# Exploring a minibinder's interface with a DUF4160 protein

The target is a DUF4160 domain-containing protein from Pseudomonadota, possibly a single domain of it.

Target sequence: MPTISAFYGILIRMFFNDHAPPHFHVQYAEFKATIDIQSLTIASGALPRRAQGLVLDWAELHQQELLEDWRLCMNKQQPNPIEPLK

The starting minibinder, 93 residues long: HLSEREQIRLLFISYIDAFIEYAEYYIEKVEKGEGSPEELEYIERSIFEDMEKILAMIREHPEVVADIAEANRERIEALYREVLRRREERRAQ

Structure prediction before any mutation:
């Protein structure tokens, strides 16, 4: 399951990746970004300010679940779904 | 605050753009002979999941997403057909 969470039109996704710092991918309409899980900052791309705020608020709440999903992905295992932002 | 209609439309656009990106990425990787079997299968699941969501949203919210669906229909169909063709060729190896 490549989408691990979705809320307010935002898709949260994670890829199998052996060599990158822990990160996840965000799709919001035509906008794309990657978020560094440890620092909770945009590593690449851009999001509209409202979407960015929602993603970062959500990521802060679920940081440990994101790190566990990263670990699963690095072992080529399916990541777990994470509760959407309320 | 986004309305329920606005949230559905944005989510639909997100799935379409994600589908297009993953489909194009998959086609390129297979064409170049790149990617491990595990990586290619993960990308394939992403594409299939996105397609399933797109179709489900068309069924569940036809009046909300019809214009977006029609605007993207030919491109999505062409990409999906190409993904399936490339996957079949890869699996025949």
């Amino acid at each position: 399951m490549p989408t691990i969470s979705a809320f307010y039109g935002i898709l949260i996704r994670m890829f199998f990746n052996d060599h990158a710092p822990p990160h996840f991918h965000v799709q919001y309409a035509e906008f794309k970004a990657t978020i560094d899980i440890q620092s909770l900052t945009i590593a690449s791309g851009a999001l509209p300010r409202r979407a960015q705020g929602l993603v970062l608020d959500w990521a802060e709440l679920h940081q440990q679940e994101l790190l566990e999903d990263w670990r699963l992905c690095m072992n080529k295992q399916q990541p777990n779904p994470i509760e959407p932002l309320k | 605050h986004l309305s329920e209609r606005e949230q559905i439309r944005l989510l639909f656009i997100s799935y379409i753009d994600a589908f297009i990106e993953y489909a194009e990425y998959y086609i390129e990787k297979v064409e170049k002979g790149e990617g491990s079997p595990e990586e290619l299968e993960y990308i394939e699941r992403s594409i299939f999941e996105d397609m399933e969501k797109i179709l489900a949203m068309i069924r569940e919210h036809p009046e909300v997403v019809a214009d977006i669906a029609e605007a993207n229909r030919e491109r999505i169909e062409a990409l999906y057909r190409e993904v399936l063709r490339r996957r079949e060729e890869r699996r025949a190896q």

The site on the target spans strands carrying Leu11, Arg13, Gln27, Tyr28 and Lys32, and loops carrying Pro2, Tyr8, Gly9, Phe15, Phe16, Glu30 and Lys76. The binder meets it with helices 1 and 2. All structures and outcomes here come from a structural model, so they are plausible predictions that no measurement has checked.

Each trial makes substitutions in the best binder so far, called the baseline, and is compared with it.

## Trial 1

Q: What does A18N do in helix 1?

A: The variant scores below the baseline. The binder's Ala18 only grazes target Leu11, Arg13 and Gln27, and with asparagine the binder has no reliable placement. A larger polar group may be hard to fit here.

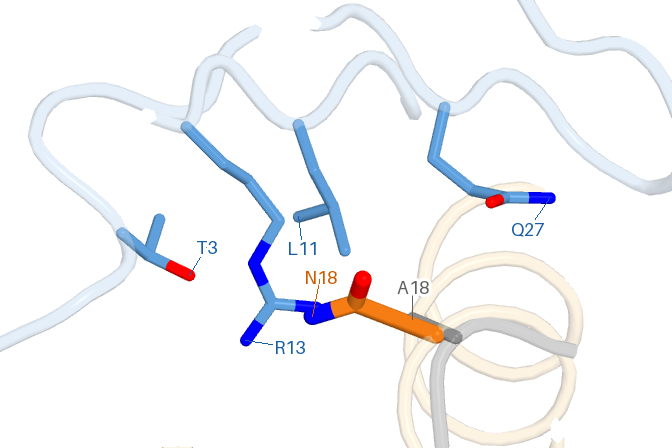
A18N overlaid on the baseline pose, with the old side chain gray, the new one orange, and target Leu11, Arg13 and Gln27 blue. Only one of the repeated predictions is pictured each time, with dashes for its possible hydrogen bonds; the description keeps to bonds found in a majority of the models.

## Trial 2

Q: How does S46P fare in helix 2?

A: It is expected to hurt. The binder's Ser46 rests against target Pro2, while the proline variant's position is uncertain. Proline lacks the backbone NH needed for a helical hydrogen bond and may distort this stretch.

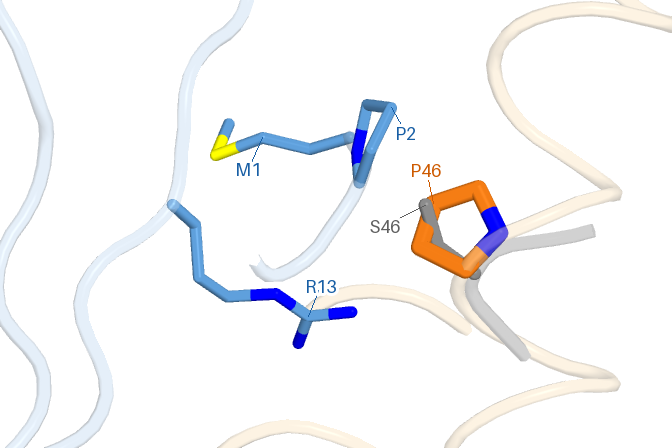
S46P beside target Met1, Pro2 and Arg13.

## Trial 3

Q: What follows from Y15V in helix 1?

A: The variant is predicted to bind more weakly. The binder's Tyr15 lies against target Leu11, and no dependable complex emerges with valine. This shorter side chain, which also suits helices poorly, probably cannot cover the leucine as the ring does.

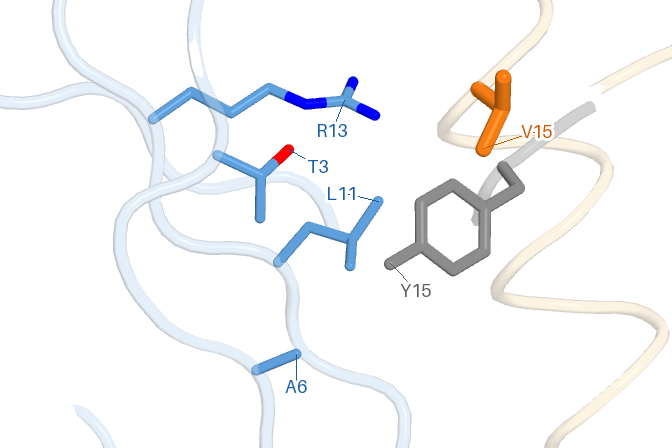
Y15V with target Thr3, Ala6, Leu11 and Arg13.

## Trial 4

Q: What happens with A18W, a large aromatic substitution in helix 1?

A: It gives a poorer predicted binder. Alanine's glancing contact with target Leu11, Arg13 and Gln27 gives way to an unresolved interface. Since both asparagine and tryptophan fall short, limited room is a plausible explanation.

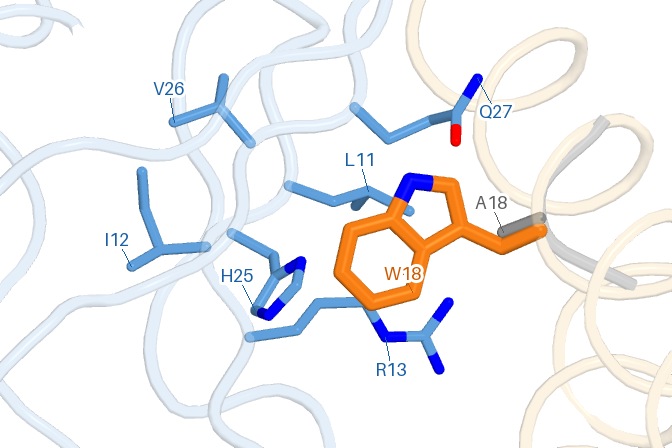
A18W overlaid on the baseline pose, near target Leu11, Arg13, His25 and Gln27.

## Trial 5

Q: How do L10K in helix 1 and Y42M and I43M in helix 2 perform together?

A: The combination scores below the baseline and cannot be placed with confidence. Beforehand, binder Leu10 touches target Tyr28, and binder Tyr42 meets target Pro2, Phe15 and Phe16 while hydrogen bonding to the Met14 backbone. Binder Ile43 has no consistent partner. The other two positions are therefore likelier causes, though this trial cannot separate them.

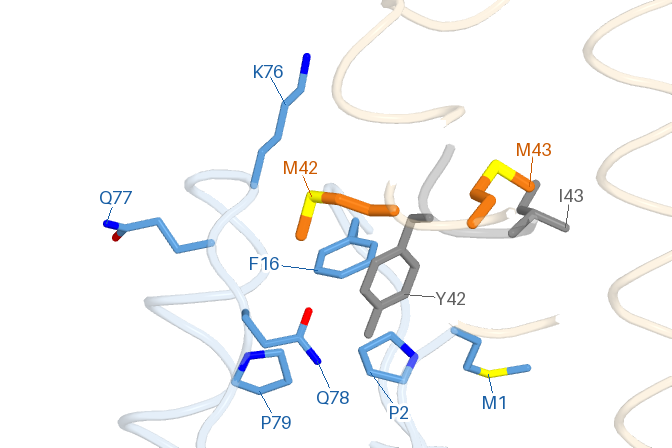
Y42M and I43M with target Pro2, Phe16, Lys76 and Pro79.

## Trial 6

Q: What is the effect of E21W in helix 1?

A: The design is predicted to bind more weakly. The binder's Glu21 forms a salt bridge with target Lys32. Tryptophan adds bulk and removes the negative charge, which may explain why no clear binding arrangement remains.

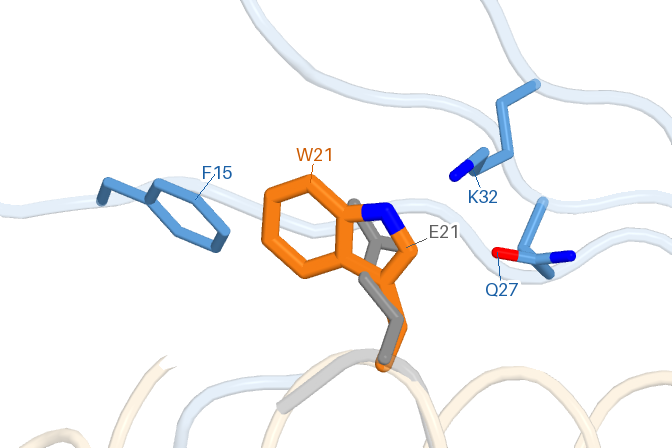
E21W overlaid on the baseline pose, beside target Phe15, Gln27 and Lys32.

## Trial 7

Q: How does Y42M fare alone?

A: It is expected to hurt. The binder's tyrosine fits against target Pro2, Phe15 and Phe16 and hydrogen bonds to the Met14 backbone. With methionine the docking becomes doubtful, plausibly because it offers neither the ring nor the hydroxyl.

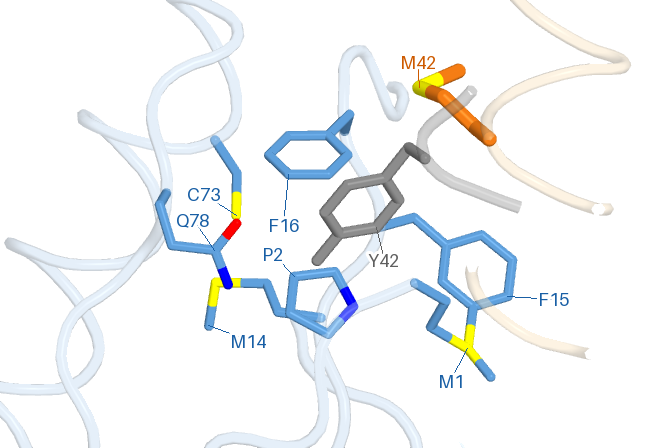
Y42M among target Pro2, Met14, Phe15 and Phe16.

## Trial 8

Q: What does L11R do in helix 1?

A: The result is a poorer predicted binder, with no settled position. The binder's Leu11 lies over target Gly9. Glycine leaves its backbone accessible, and that surface probably suits a nonpolar cover better than a flexible, charged arginine.

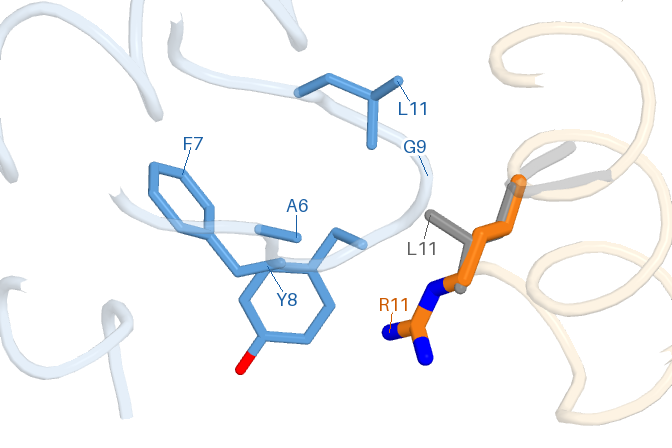
L11R facing target Ala6, Phe7, Tyr8, Gly9 and Leu11.

## Trial 9

Q: What comes of reversing a helix 1 charge with D17K?

A: The variant scores above the baseline and replaces it. The binder's Asp17 touches target Ala29 and hydrogen bonds to the Glu30 backbone, but sits near that glutamate's negative charge. Lysine instead lies along target Gln27 and Glu30. Relief of the repulsion apparently outweighs the lost hydrogen bond.

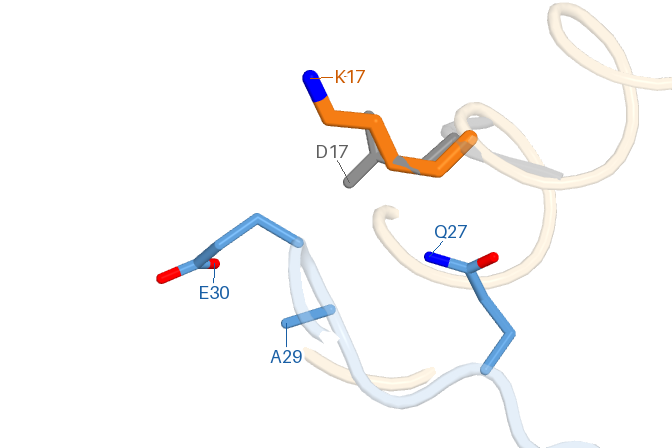
D17K beside target Gln27, Ala29 and Glu30.

## Trial 10

Q: With binder Lys17 carried forward, how does S46D fare in helix 2?

A: It scores far below the baseline. Serine sits against target Pro2, whereas aspartate leaves no trustworthy complex to inspect. Together with the proline result, this suggests a need for a small, neutral residue that keeps the helix intact.

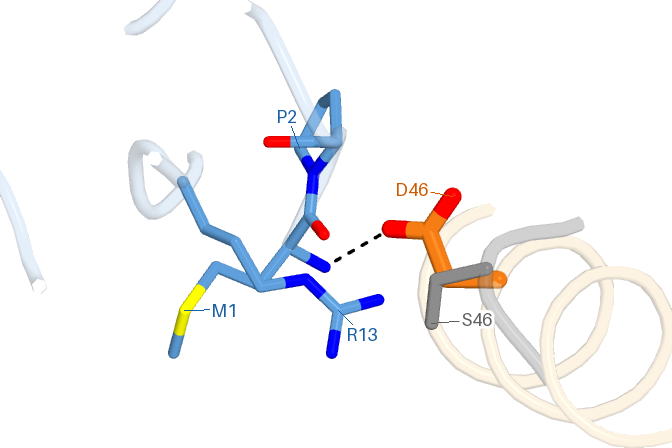
S46D near target Met1, Pro2 and Arg13.

## Trial 11

Q: What happens when S14P and E21Y in helix 1 join Y42R in helix 2?

A: The variant is predicted to bind much more weakly, and its placement is unclear. In the baseline, binder Ser14 hydrogen bonds to the target backbone at Gly9 and Ala29, binder Tyr42 does so at Met1 and Met14, and binder Glu21 pairs with target Lys32. Losing any of these could matter, as could a helix bent by proline.

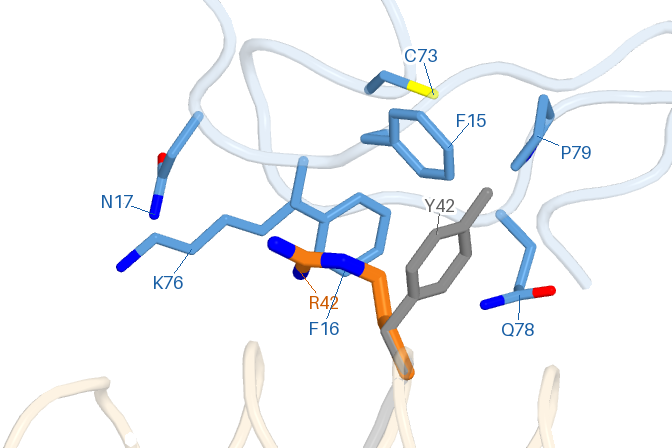
Y42R overlaid on the baseline pose, with target Phe15, Phe16, Lys76 and Pro79.

## Trial 12

Q: How does S14D affect the design?

A: It is expected to hurt greatly. The binder's Ser14 touches target Leu11 and hydrogen bonds to the backbone of target Gly9 and Ala29. Charged aspartate cannot donate a side-chain hydrogen bond and is costly to bury, a likely reason that no convincing fit appears.

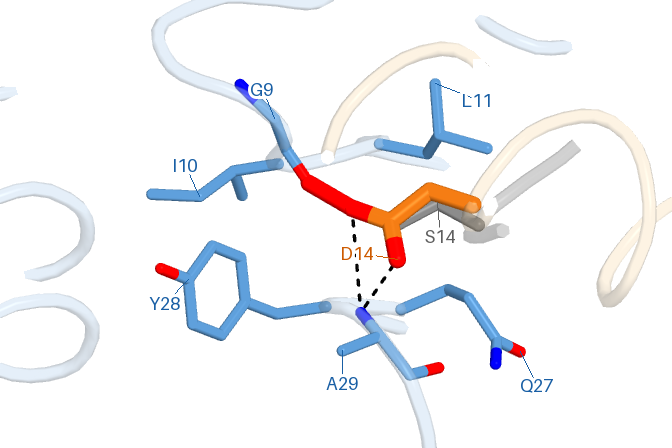
S14D among target Gly9, Leu11, Gln27 and Ala29.

## Trial 13

Q: What do L10F and L11F in helix 1 do alongside E38L in helix 2?

A: They give a better predicted binder, and all three enter the baseline. Binder Phe10 meets target Tyr28, as leucine does. Binder Phe11 keeps leucine's contacts with target Gly9 and Leu11 and extends across Ala6, Phe7 and Tyr8. Binder Leu38 rests on target Lys76, which glutamate only brushes.

Elsewhere, binder Glu39 gains a salt bridge to target Lys76, and binder Ser46 a hydrogen bond to target Arg13. This trial alone cannot apportion the credit.

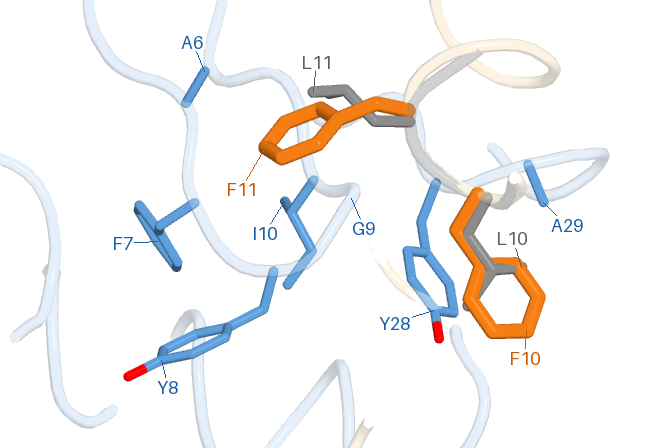
L11F and L10F with target Ala6, Phe7, Tyr8, Gly9 and Tyr28.

## Trial 14

Q: What happens when F10L restores leucine in helix 1?

A: The variant is predicted to bind more tightly and becomes the baseline. Both side chains lean on target Tyr28, so the contacts do not explain the difference. The previous gain evidently comes from L11F, E38L or both.

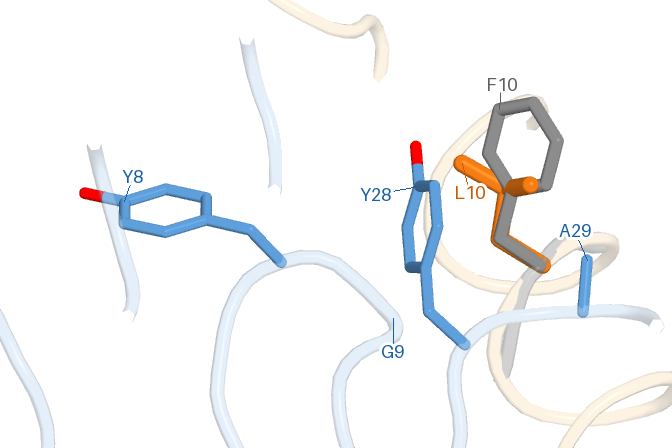
F10L near target Tyr8, Gly9, Tyr28 and Ala29.

## Trial 15

Q: How do Q7A and A18T in helix 1 combine with Y42R in helix 2?

A: Together they score far below the baseline, leaving the binder's orientation in doubt. Beforehand, binder Gln7 touches target Tyr8, binder Ala18 skims the strands, and binder Tyr42 nestles among target Met1, Pro2, Phe15, Phe16, Gln78 and Pro79. Earlier single substitutions cast suspicion on binder positions 18 and 42, but their shares are unknown.

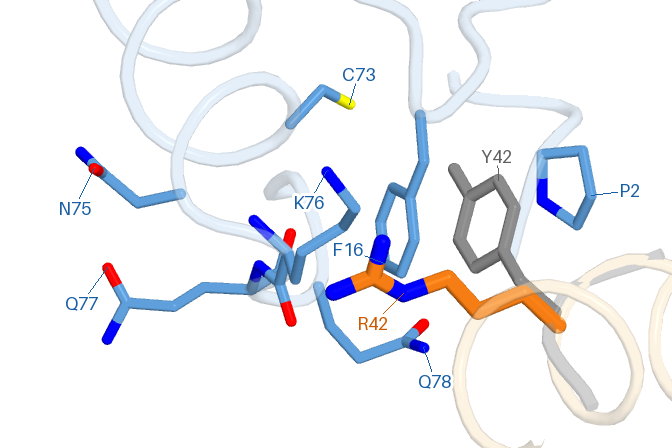
Y42R overlaid on the baseline pose, near target Pro2, Phe16, Lys76 and Gln78.

## Trial 16

Q: What does Y42M do in the present baseline?

A: It makes a poorer predicted binder. Methionine reaches target Phe16 and Lys76 but lacks tyrosine's wider packing and its hydrogen bonds to the backbone of target Met1 and Met14. Binder Tyr22 shifts from target Arg13 to Met1, and binder Tyr25 picks up target Phe15, while binder Ser46 and Glu49 lose target Pro2 and Met1, respectively. The new contacts apparently cannot replace the tyrosine.

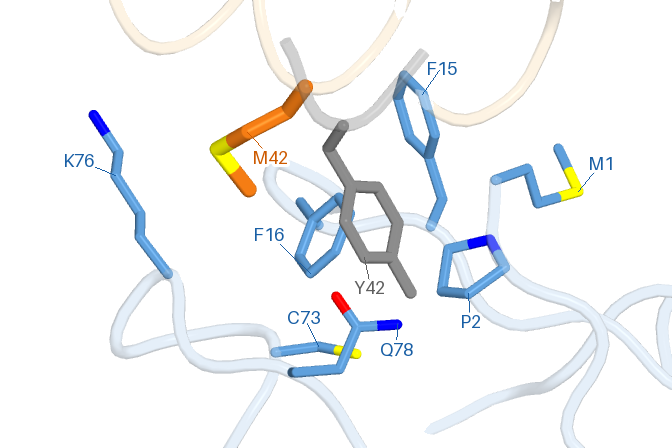
Y42M with target Met1, Pro2, Phe15, Phe16 and Lys76.

## Trial 17

Q: What happens when F11L restores leucine in helix 1?

A: The design is predicted to bind far more weakly. Leucine retains target Gly9 and Leu11 but gives up Ala6, Phe7 and Tyr8. Binder Tyr42 also loses its hydrogen bond to target Met1 and its contact with Pro79. This isolates the value of binder Phe11, whose broad ring probably covers this patch more fully.

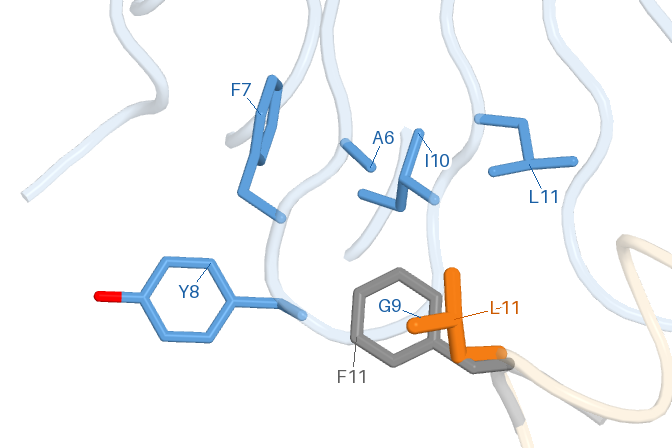
F11L facing target Ala6, Phe7, Tyr8, Gly9 and Leu11.

## Trial 18

Q: How do Q7E, F11L and K17G fare together in helix 1?

A: They are expected to hurt substantially. Binder Glu7 keeps the contact with target Tyr8 and adds a hydrogen bond to its backbone. However, binder Leu11 reaches only target Gly9, and binder Gly17 loses target Glu30 and scarcely meets Gln27. Despite some new packing elsewhere, the salt bridge to target Lys32 and binder Ser46's hydrogen bond to target Arg13 disappear. F11L is costly alone, so the effects of the other two remain unclear.

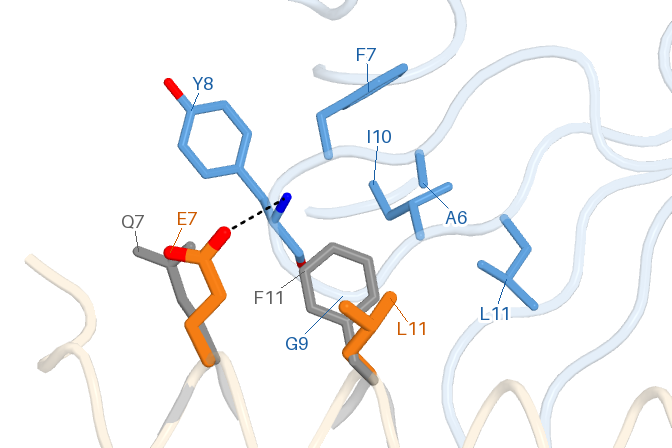
F11L and Q7E beside target Ala6, Phe7, Tyr8 and Gly9.

## Trial 19

Q: What comes of reversing a helix 1 charge with E21R?

A: The variant scores far below the baseline. Arginine hydrogen bonds to target Gln27 and still touches Lys32, but replaces glutamate's salt bridge with a likely repulsion. Binder Gln7 also loses target Tyr8, and hydrogen bonds to target Met1 and Arg13 vanish. As with E21W, removing the negative charge appears costly.

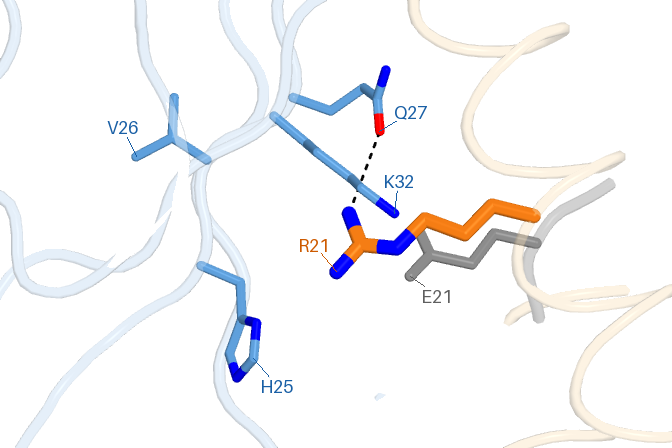
E21R near target His25, Gln27 and Lys32.

## What this target wants from a binder

The best design is that of trial 14, which carries L11F, D17K and E38L. It scores far above the start, and its interface is predicted with confidence.

Final sequence: HLSEREQIRLFFISYIKAFIEYAEYYIEKVEKGEGSPLELEYIERSIFEDMEKILAMIREHPEVVADIAEANRERIEALYREVLRRREERRAQ

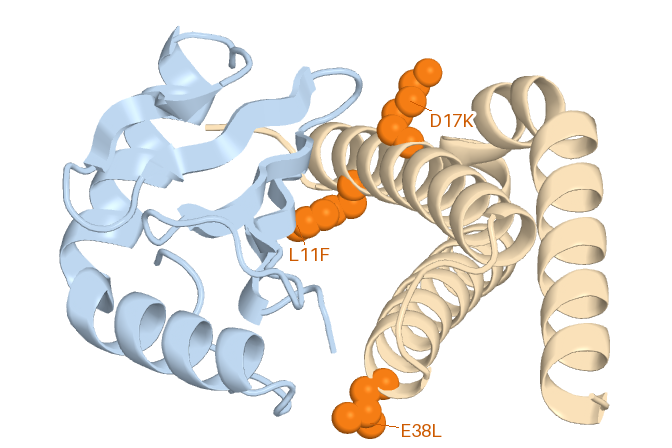
The final complex, with the target pale blue, the binder pale orange, and the L11F, D17K and E38L side chains as orange spheres.

The predictions favor an aromatic anchor on each contacting helix. Binder Phe11 covers target Ala6 through Gly9, where leucine and arginine do less well. Binder Tyr42 combines packing around target Pro2, Phe15 and Phe16 with hydrogen bonds to the target backbone. In support, tyrosine is preferred to valine at binder position 15, and leucine to phenylalanine at position 10.

They also favor locally matched charges, with binder Lys17 near target Glu30 and binder Glu21 opposite target Lys32. Binder Leu38 and Glu39 both meet target Lys76, though neither is tested alone.

Finally, the predictions favor keeping binder Ser14, Ala18 and Ser46 small and neutral. They argue against aspartate at either serine, extra bulk at position 18, proline within the contacting helices, and like charges facing each other across the interface.